Q: What chemical problem does this site on a DOG1 domain-containing protein from flowering plants pose for a nanobody?

A: It is a largely helical surface where acidic side chains lie among hydrophobic ones, so a binder must cover greasy patches without stranding the charges beside them. Nothing here has been made or measured; structures and outcomes alike are computed.

Q: These are the sequences, numbered sequentially rather than by an antibody scheme.

Target: MSEAPPKQVAIAMEKLGQAERIIADIQIDADCLLEALFISAGQPHQGNIKPIQVFVREHECMEQHFQDLQSLVLMK

Starting nanobody: DVQLQESGGGLVQAGGSLRLSCAASGSISDANTVGWWRQAPGKEREFVARILGGEYIRLADSVKGRFTISIDSAENTLALQMNRLKPEDTAVYYCFARYSSSYWGQGTQVTVSS

Predicted starting complex, target first:
Amino acid sequence: MSEAPPKQVAIAMEKLGQAERIIADIQIDADCLLEALFISAGQPHQGNIKPIQVFVREHECMEQHFQDLQSLVLMK
Amino acid sequence: DVQLQESGGGLVQAGGSLRLSCAASGSISDANTVGWWRQAPGKEREFVARILGGEYIRLADSVKGRFTISIDSAENTLALQMNRLKPEDTAVYYCFARYSSSYWGQGTQVTVSS
């Protein structure tokens, strides 16, 4: 039949846009995670756990973004 | 479920100044990361300035000495003071905040005329 699936094309375009945004967020995650690690290495001994807490939260956010990307890719 | 709203964009002559502000529905002081990114037409989004843990400031090399980032805890806003603006600073500027999730504002246009 000649009935084209324009919804499938629109869904695919939306998924590509979502994936691009998630990948951009992962790049930000990596930059912030490395900065938090560097700060932690420079101030390891004064009982200030703030850089470590920042590191842990950035790591959790990056894990979530990878999981979101994986879920998006596996949907067919 | 944090809402971010930028303001302060506009048209300015080269050498001029603008102050961008970002109001948030959640506490900016409690965010793990807050900052500003910008995107010019046809280019990738690029980092401008951020504050990690409410304390550790980083600025892009291209804006050091000209831009200042700050948090106003009383007003619960994130600010970007932009001085000595150049045409290459023309872009849409986005406010960003990260708690456990990431939130972006809708963007505010900054246009620097020569």
């Amino acid at each position: 039949m000649s009935e084209a699936p324009p919804k499938q094309v629109a869904i695919a375009m939306e998924k590509l846009g979502q994936a691009e945004r998630i990948i951009a967020d992962i790049q930000i995650d990596a930059d912030c995670l490395l900065e938090a690690l560097f700060i932690s290495a420079g101030q390891p001994h004064q009982g200030n756990i703030k850089p470590i807490q920042v590191f842990v939260r950035e790591h959790e956010c990056m894990e979530q973004h990878f999981q979101d990307l994986q879920s998006l890719v596996l949907m067919k | 479920d944090v809402q971010l709203q930028e303001s302060g964009g506009g048209l300015v002559q080269a050498g001029g100044s603008l102050r961008l502000s970002c109001a948030a529905s959640g506490s900016i002081s409690d965010a793990n990361t807050v900052g500003w990114w910008r995107q010019a037409p046809g280019k990738e989004r690029e980092f401008v300035a951020r504050i990690l843990g409410g304390e550790y400031i980083r600025l892009a090399d291209s804006v050091k000495g000209r831009f200042t980032i700050s948090i106003d805890s009383a007003e619960n806003t994130l600010a970007l003071q932009m001085n000595r603006l150049k045409p290459e600073d023309t872009a849409v500027y986005y406010c960003f905040a990260r708690y456990s999730s990431s939130y972006w504002g809708q963007g505010t246009q900054v246009t620097v005329s020569s």

The starting nanobody is the current lead. Rate L52I+F96Y+S102G: is it predicted to help, hurt or be neutral?

A: It hurts. In the lead, CDR2's L52 rests on target C32 and E35, while in CDR3, F96 covers target I28 and S102 grazes the surface. The candidate has no reliable pose, so its new contacts are unknown and no single mutation can be blamed.

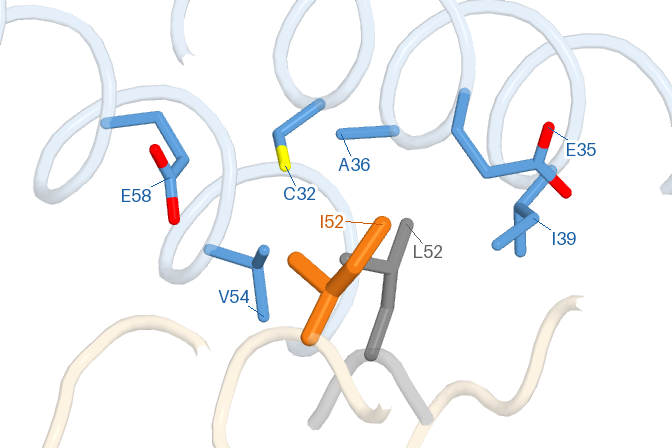
L52I near target C32 and E35, with the old side chain gray, the new one orange and target residues blue. Dashes in these pictures mark polar contacts in a single prediction; the text goes by what most predictions agree on, which may be fewer bonds.

Q: Is predicted binding impaired by Y56V+S102P?

A: Yes, impaired. The ring of CDR2's Y56 lies against target I39 and P51. Valine may be too short to replace it, and proline may constrain CDR3, but no dependable pose emerges to check either idea.

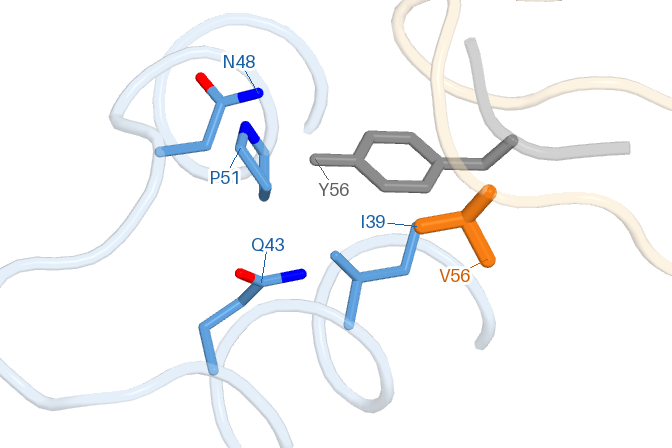
Y56V beside target I39 and P51.

Q: Does the Y56A+R98K+S102F variant retain less predicted affinity than the current lead?

A: Yes, less. CDR3's R98 forms salt bridges with target D29 and E58 and leans on C61. Lysine keeps the charge with different geometry, while alanine removes the ring at 56 and phenylalanine adds bulk at 102. With placement uncertain, the cause stays open.

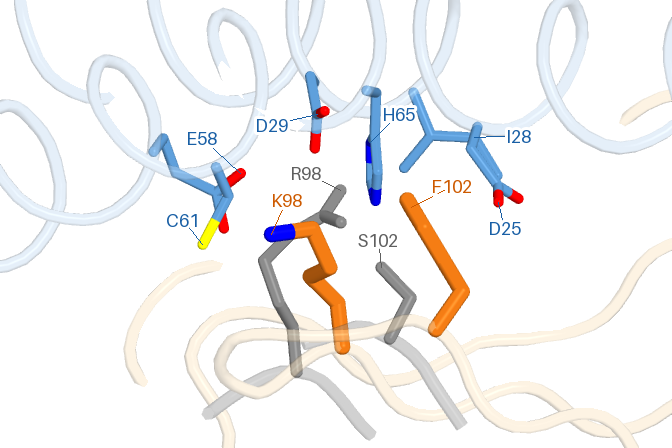
R98K and S102F with target D29, E58, C61 and H65.

Q: How does S100T rate in the model?

A: Neutral, or nearly so. Serine and threonine at this CDR3 position both just brush target C61, so the extra methyl apparently finds little to do. The lead stays.

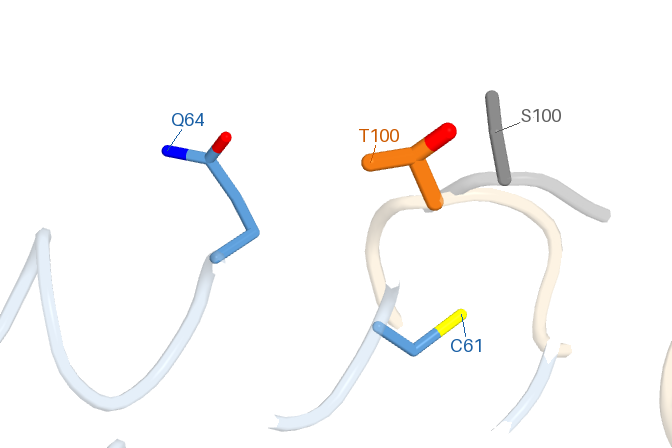
S100T near target C61 and Q64.

Q: Is T33Y expected to impair binding?

A: Yes. CDR1's T33 hydrogen-bonds to target E58, and the tyrosine candidate finds no convincing pose. A large ring may not fit there.

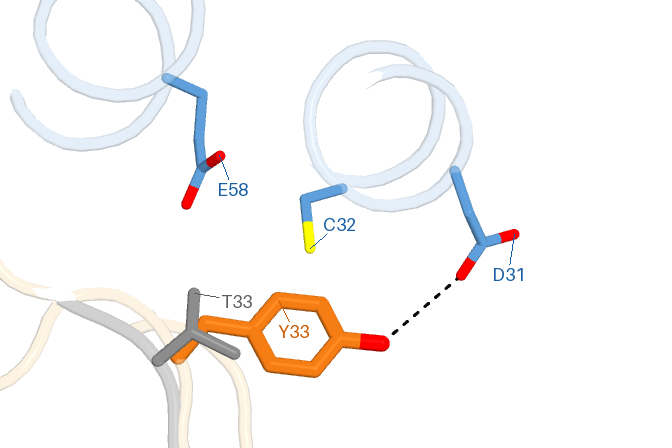
T33Y among target D31, C32 and E58.

Q: Does D30E+Y56L+F96V retain less computed affinity?

A: It does. CDR1's D30 hardly reaches target R57, but the other mutations remove rings from target I39, P51 and I28. Reduced hydrophobic coverage is plausible, though the candidate's pose is too uncertain to confirm it.

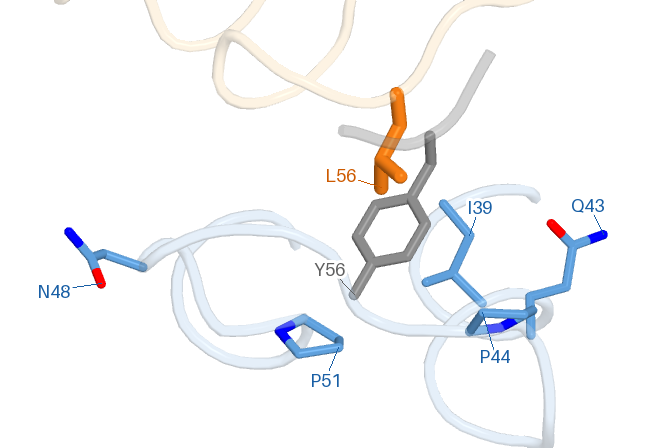
Y56L near target I39 and P51.

Q: What is the predicted rating for R50Q?

A: It hurts. CDR2's R50 lies against target C32 and forms a salt bridge with E35. Glutamine is shorter and neutral, so lost reach or charge could explain why no trustworthy pose remains.

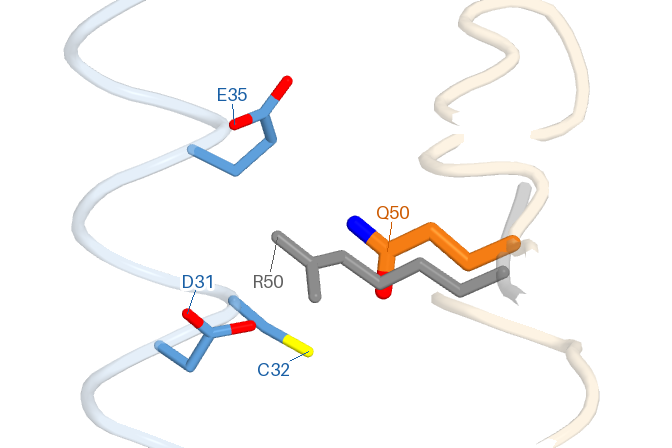
R50Q with target D31, C32 and E35.

Q: Is modelled binding impaired by N32Y+R50P+Y56N?

A: Yes, and the pose is unresolved. CDR1's N32 rests on target R57 and hydrogen-bonds to E58. This candidate replaces that small amide along with the arginine at 50 and the ring at 56, so several contacts are at risk together.

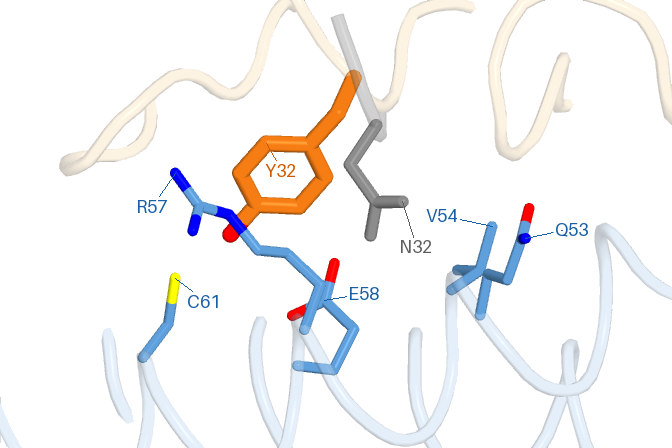
N32Y near target V54, R57 and E58.

Q: Does D30Q+S102M hold less predicted affinity than the current lead?

A: Yes, less, with no settled pose. Binder D30 only skims target R57, and binder S102 only skims C61 and H65. Such faint contacts don't explain the loss.

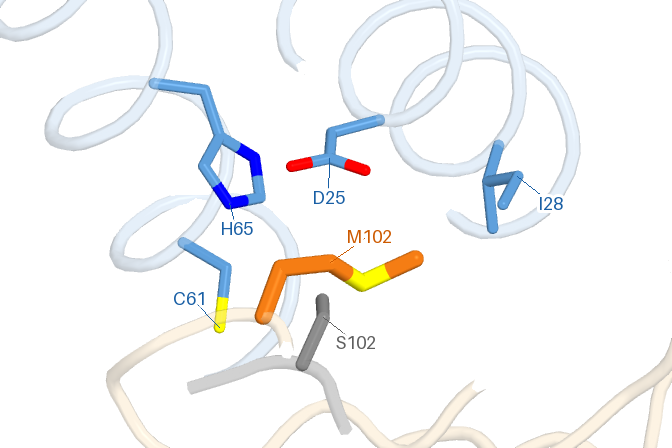
S102M near target C61 and H65.

Q: Rate G53R: helpful, harmful or neutral in the prediction?

A: Harmful. CDR2's G53 sits at the edge of target K50 and V54. The candidate cannot be placed reliably; arginine might crowd the site, repel the lysine or strain a turn that suits glycine.

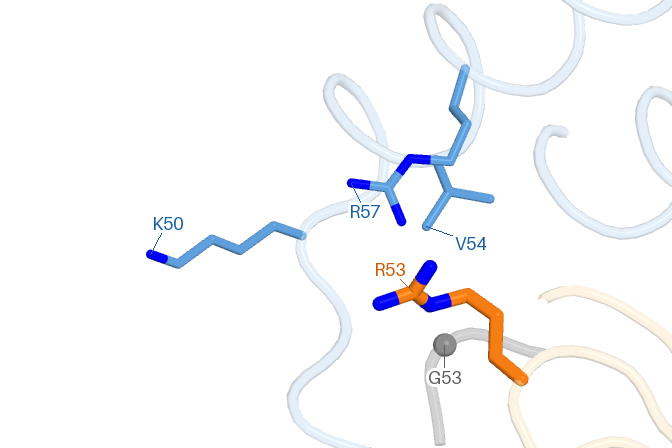
G53R beside target K50, V54 and R57.

Q: Would L52T+E55D+R98L be expected to impair binding?

A: Yes. Threonine offers less hydrophobic surface to target C32, aspartate shortens a CDR2 side chain that scarcely meets target K50, and leucine cannot pair with target D29 or E58. Without a credible pose, these remain possibilities.

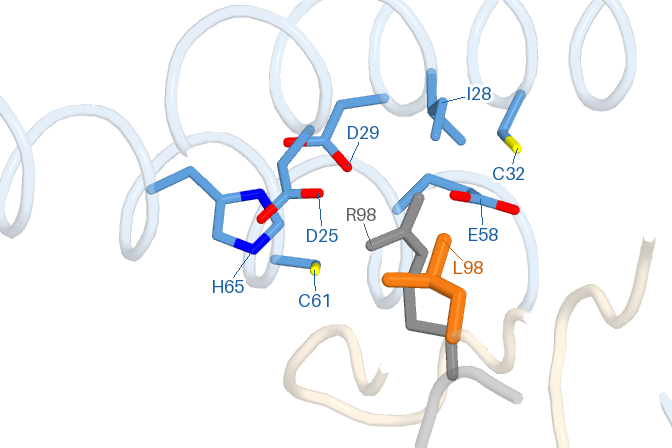
R98L among target D29, E58 and C61.

Q: Does D30V+L52F+R58L retain less affinity in the model?

A: Yes, less. Leucine cannot make the salt bridge from CDR2's R58 to target E35, phenylalanine adds bulk near target C32, and valine removes a charge near target R57. The pose is indeterminate, as is each mutation's share.

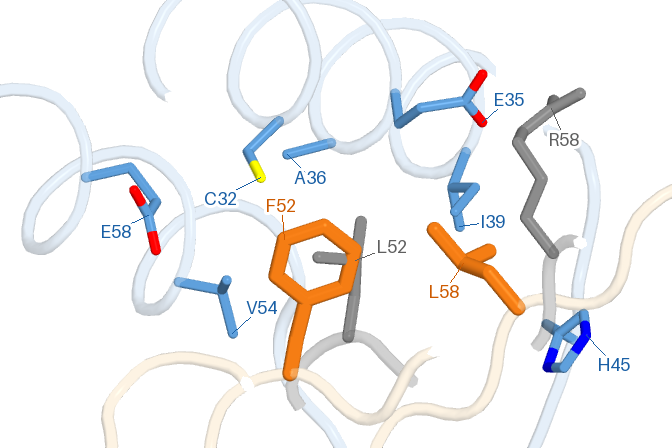
L52F and R58L near target C32 and E35.

Q: How is R58Q+R98Q+S100T predicted to rate?

A: It helps, and becomes the current lead. Binder Q58 lies against target E35 in place of a salt bridge. Binder Q98 replaces its salt bridges with hydrogen bonds to target D29 and E58, still touching C61, and binder T100 meets target Q64. Binder R50 also loses its bridge to E35.

Glutamine may satisfy these acids at a lower cost in shed water than arginine. S100T was about neutral alone, which points toward the glutamines, but neither is tried separately.

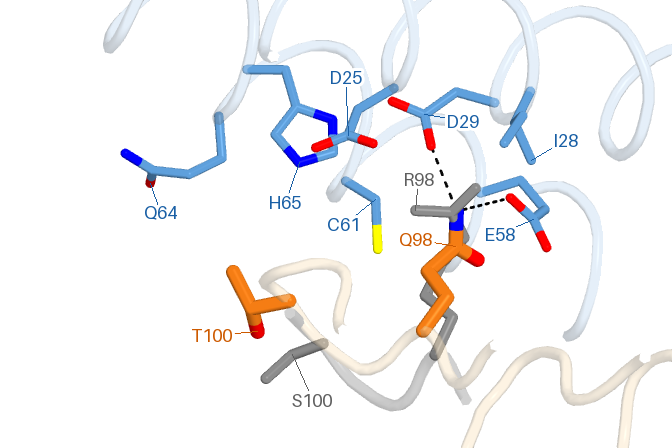
R98Q and S100T with target D29, E58, C61 and Q64.

Q: Does adding T33V impair predicted binding?

A: Not at all; it's enhanced, and this candidate takes the lead. Valine gives up the hydrogen bond to target E58 and nestles against target C32. Binder R50 loses a salt bridge that the previous lead made to target D31. Since valine is about threonine's size and tyrosine fared worse, the position seems to prefer a compact hydrophobic group.

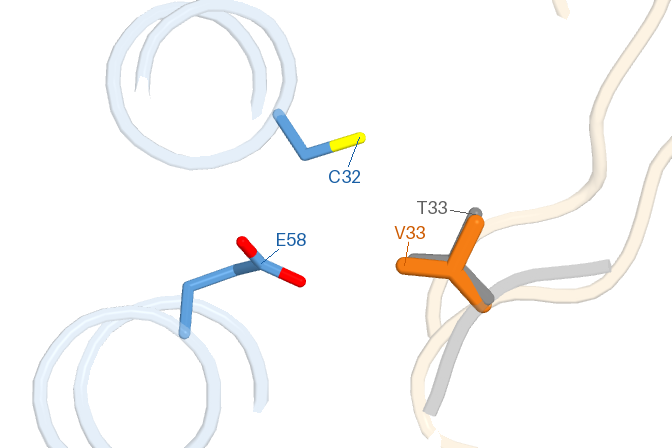
T33V between target C32 and E58.

Q: Does Y56L+Y99F+T100Y retain less predicted affinity than the current lead?

A: Yes, far less, and the pose shifts. Binder L56 keeps target I39 and P51, exchanging K50 for A36 and V54. In CDR3, F99 loses tyrosine's faint touch on target R57, while Y100 reaches target Q64, H65 and D68. Binder E55 gains a salt bridge to target K50, and binder S102 a hydrogen bond to target D25.

However, binder N32 leaves target R57, framework W37 leaves target I28, and binder Q98 loses its bond to target E58. The new contacts apparently cannot make up for the original fit.

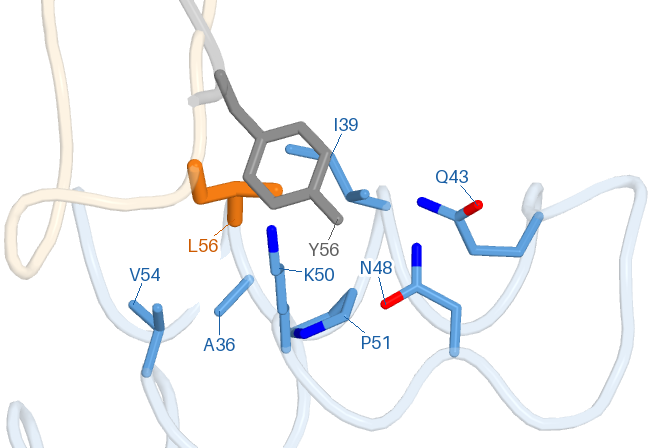
Y56L with target A36, I39, P51 and V54.

Q: Rate N32G+Y99M+T100V as modelled.

A: It hurts badly, leaving no reliable pose. In the lead, binder N32 hydrogen-bonds to target E58 and the backbone of V54, and rests against V54 and R57. Glycine has no side chain for this. Binder Y99 and T100 make only glancing contacts, so N32G is the likeliest cause, though it is not isolated.

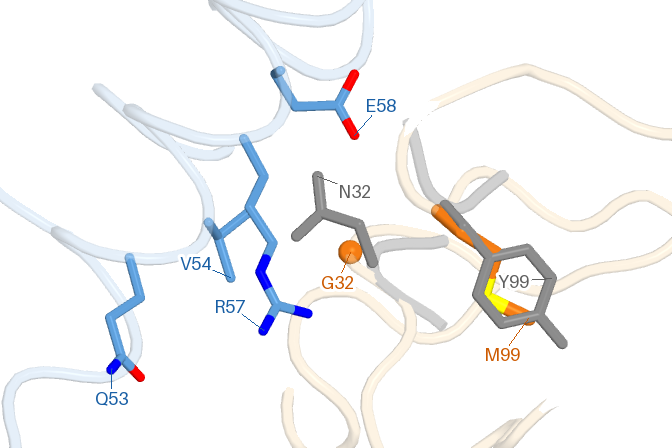
N32G and Y99M near target V54, R57 and E58.

Q: Is computed binding impaired by F96L+S101G?

A: No, it's enhanced, giving a new lead. Binder L96 covers target I28 as phenylalanine did. CDR3's G101 just reaches target C61, where serine had no lasting contact, and binder Q98 loses its bond to target E58. These contacts don't explain the gain; a better leucine fit or a freer loop might.

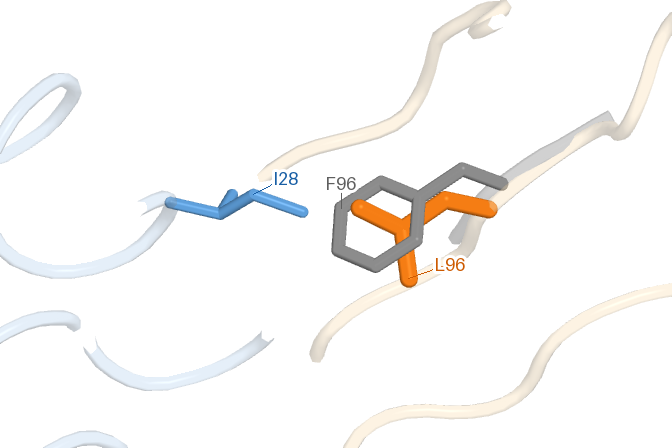
F96L against target I28.

Q: Which design is best overall?

A: The one carrying T33V+R58Q+F96L+R98Q+S100T+S101G. It is predicted to bind far better than the start, with moderate confidence in its interface.

Final nanobody: DVQLQESGGGLVQAGGSLRLSCAASGSISDANVVGWWRQAPGKEREFVARILGGEYIQLADSVKGRFTISIDSAENTLALQMNRLKPEDTAVYYCLAQYTGSYWGQGTQVTVSS

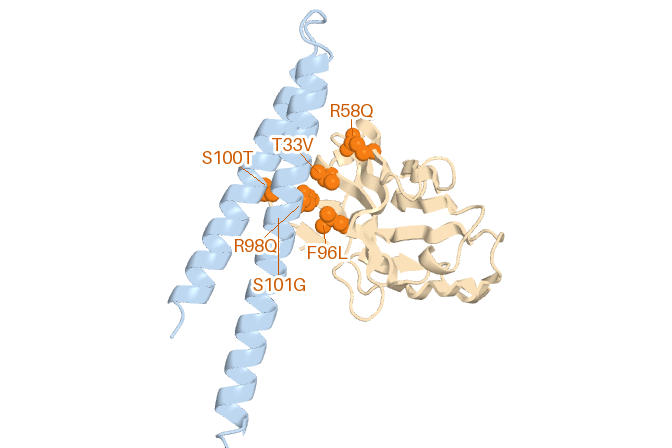
The final complex, with target pale blue, binder pale orange and side chains that differ from the start as orange spheres.

Q: What does this target want from a binder?

A: The predictions favor hydrophobic cover on target I28 from binder W37, L96 and W104, and on target C32 from a compact V33, L52 and the long side chain of R50. Binder Y56 covers target I39, K50 and P51; every candidate replacing it fares worse, though always with other mutations present.

Around the target's acids, the models favor neutral groups over accumulated salt bridges: binder N32 bonds to E58, Q98 to D29 and W104 to D25, while Q58 rests on E35. Small residues suit binder 53, whose backbone bonds to target K50, and perhaps 102, where serine bonds to target H65.

The predictions argue against tyrosine at 33, arginine at 53 and glutamine at 50, each unfavorable alone. More tentatively, they discourage replacing binder N32 or gaining new contacts at the cost of shifting the pose.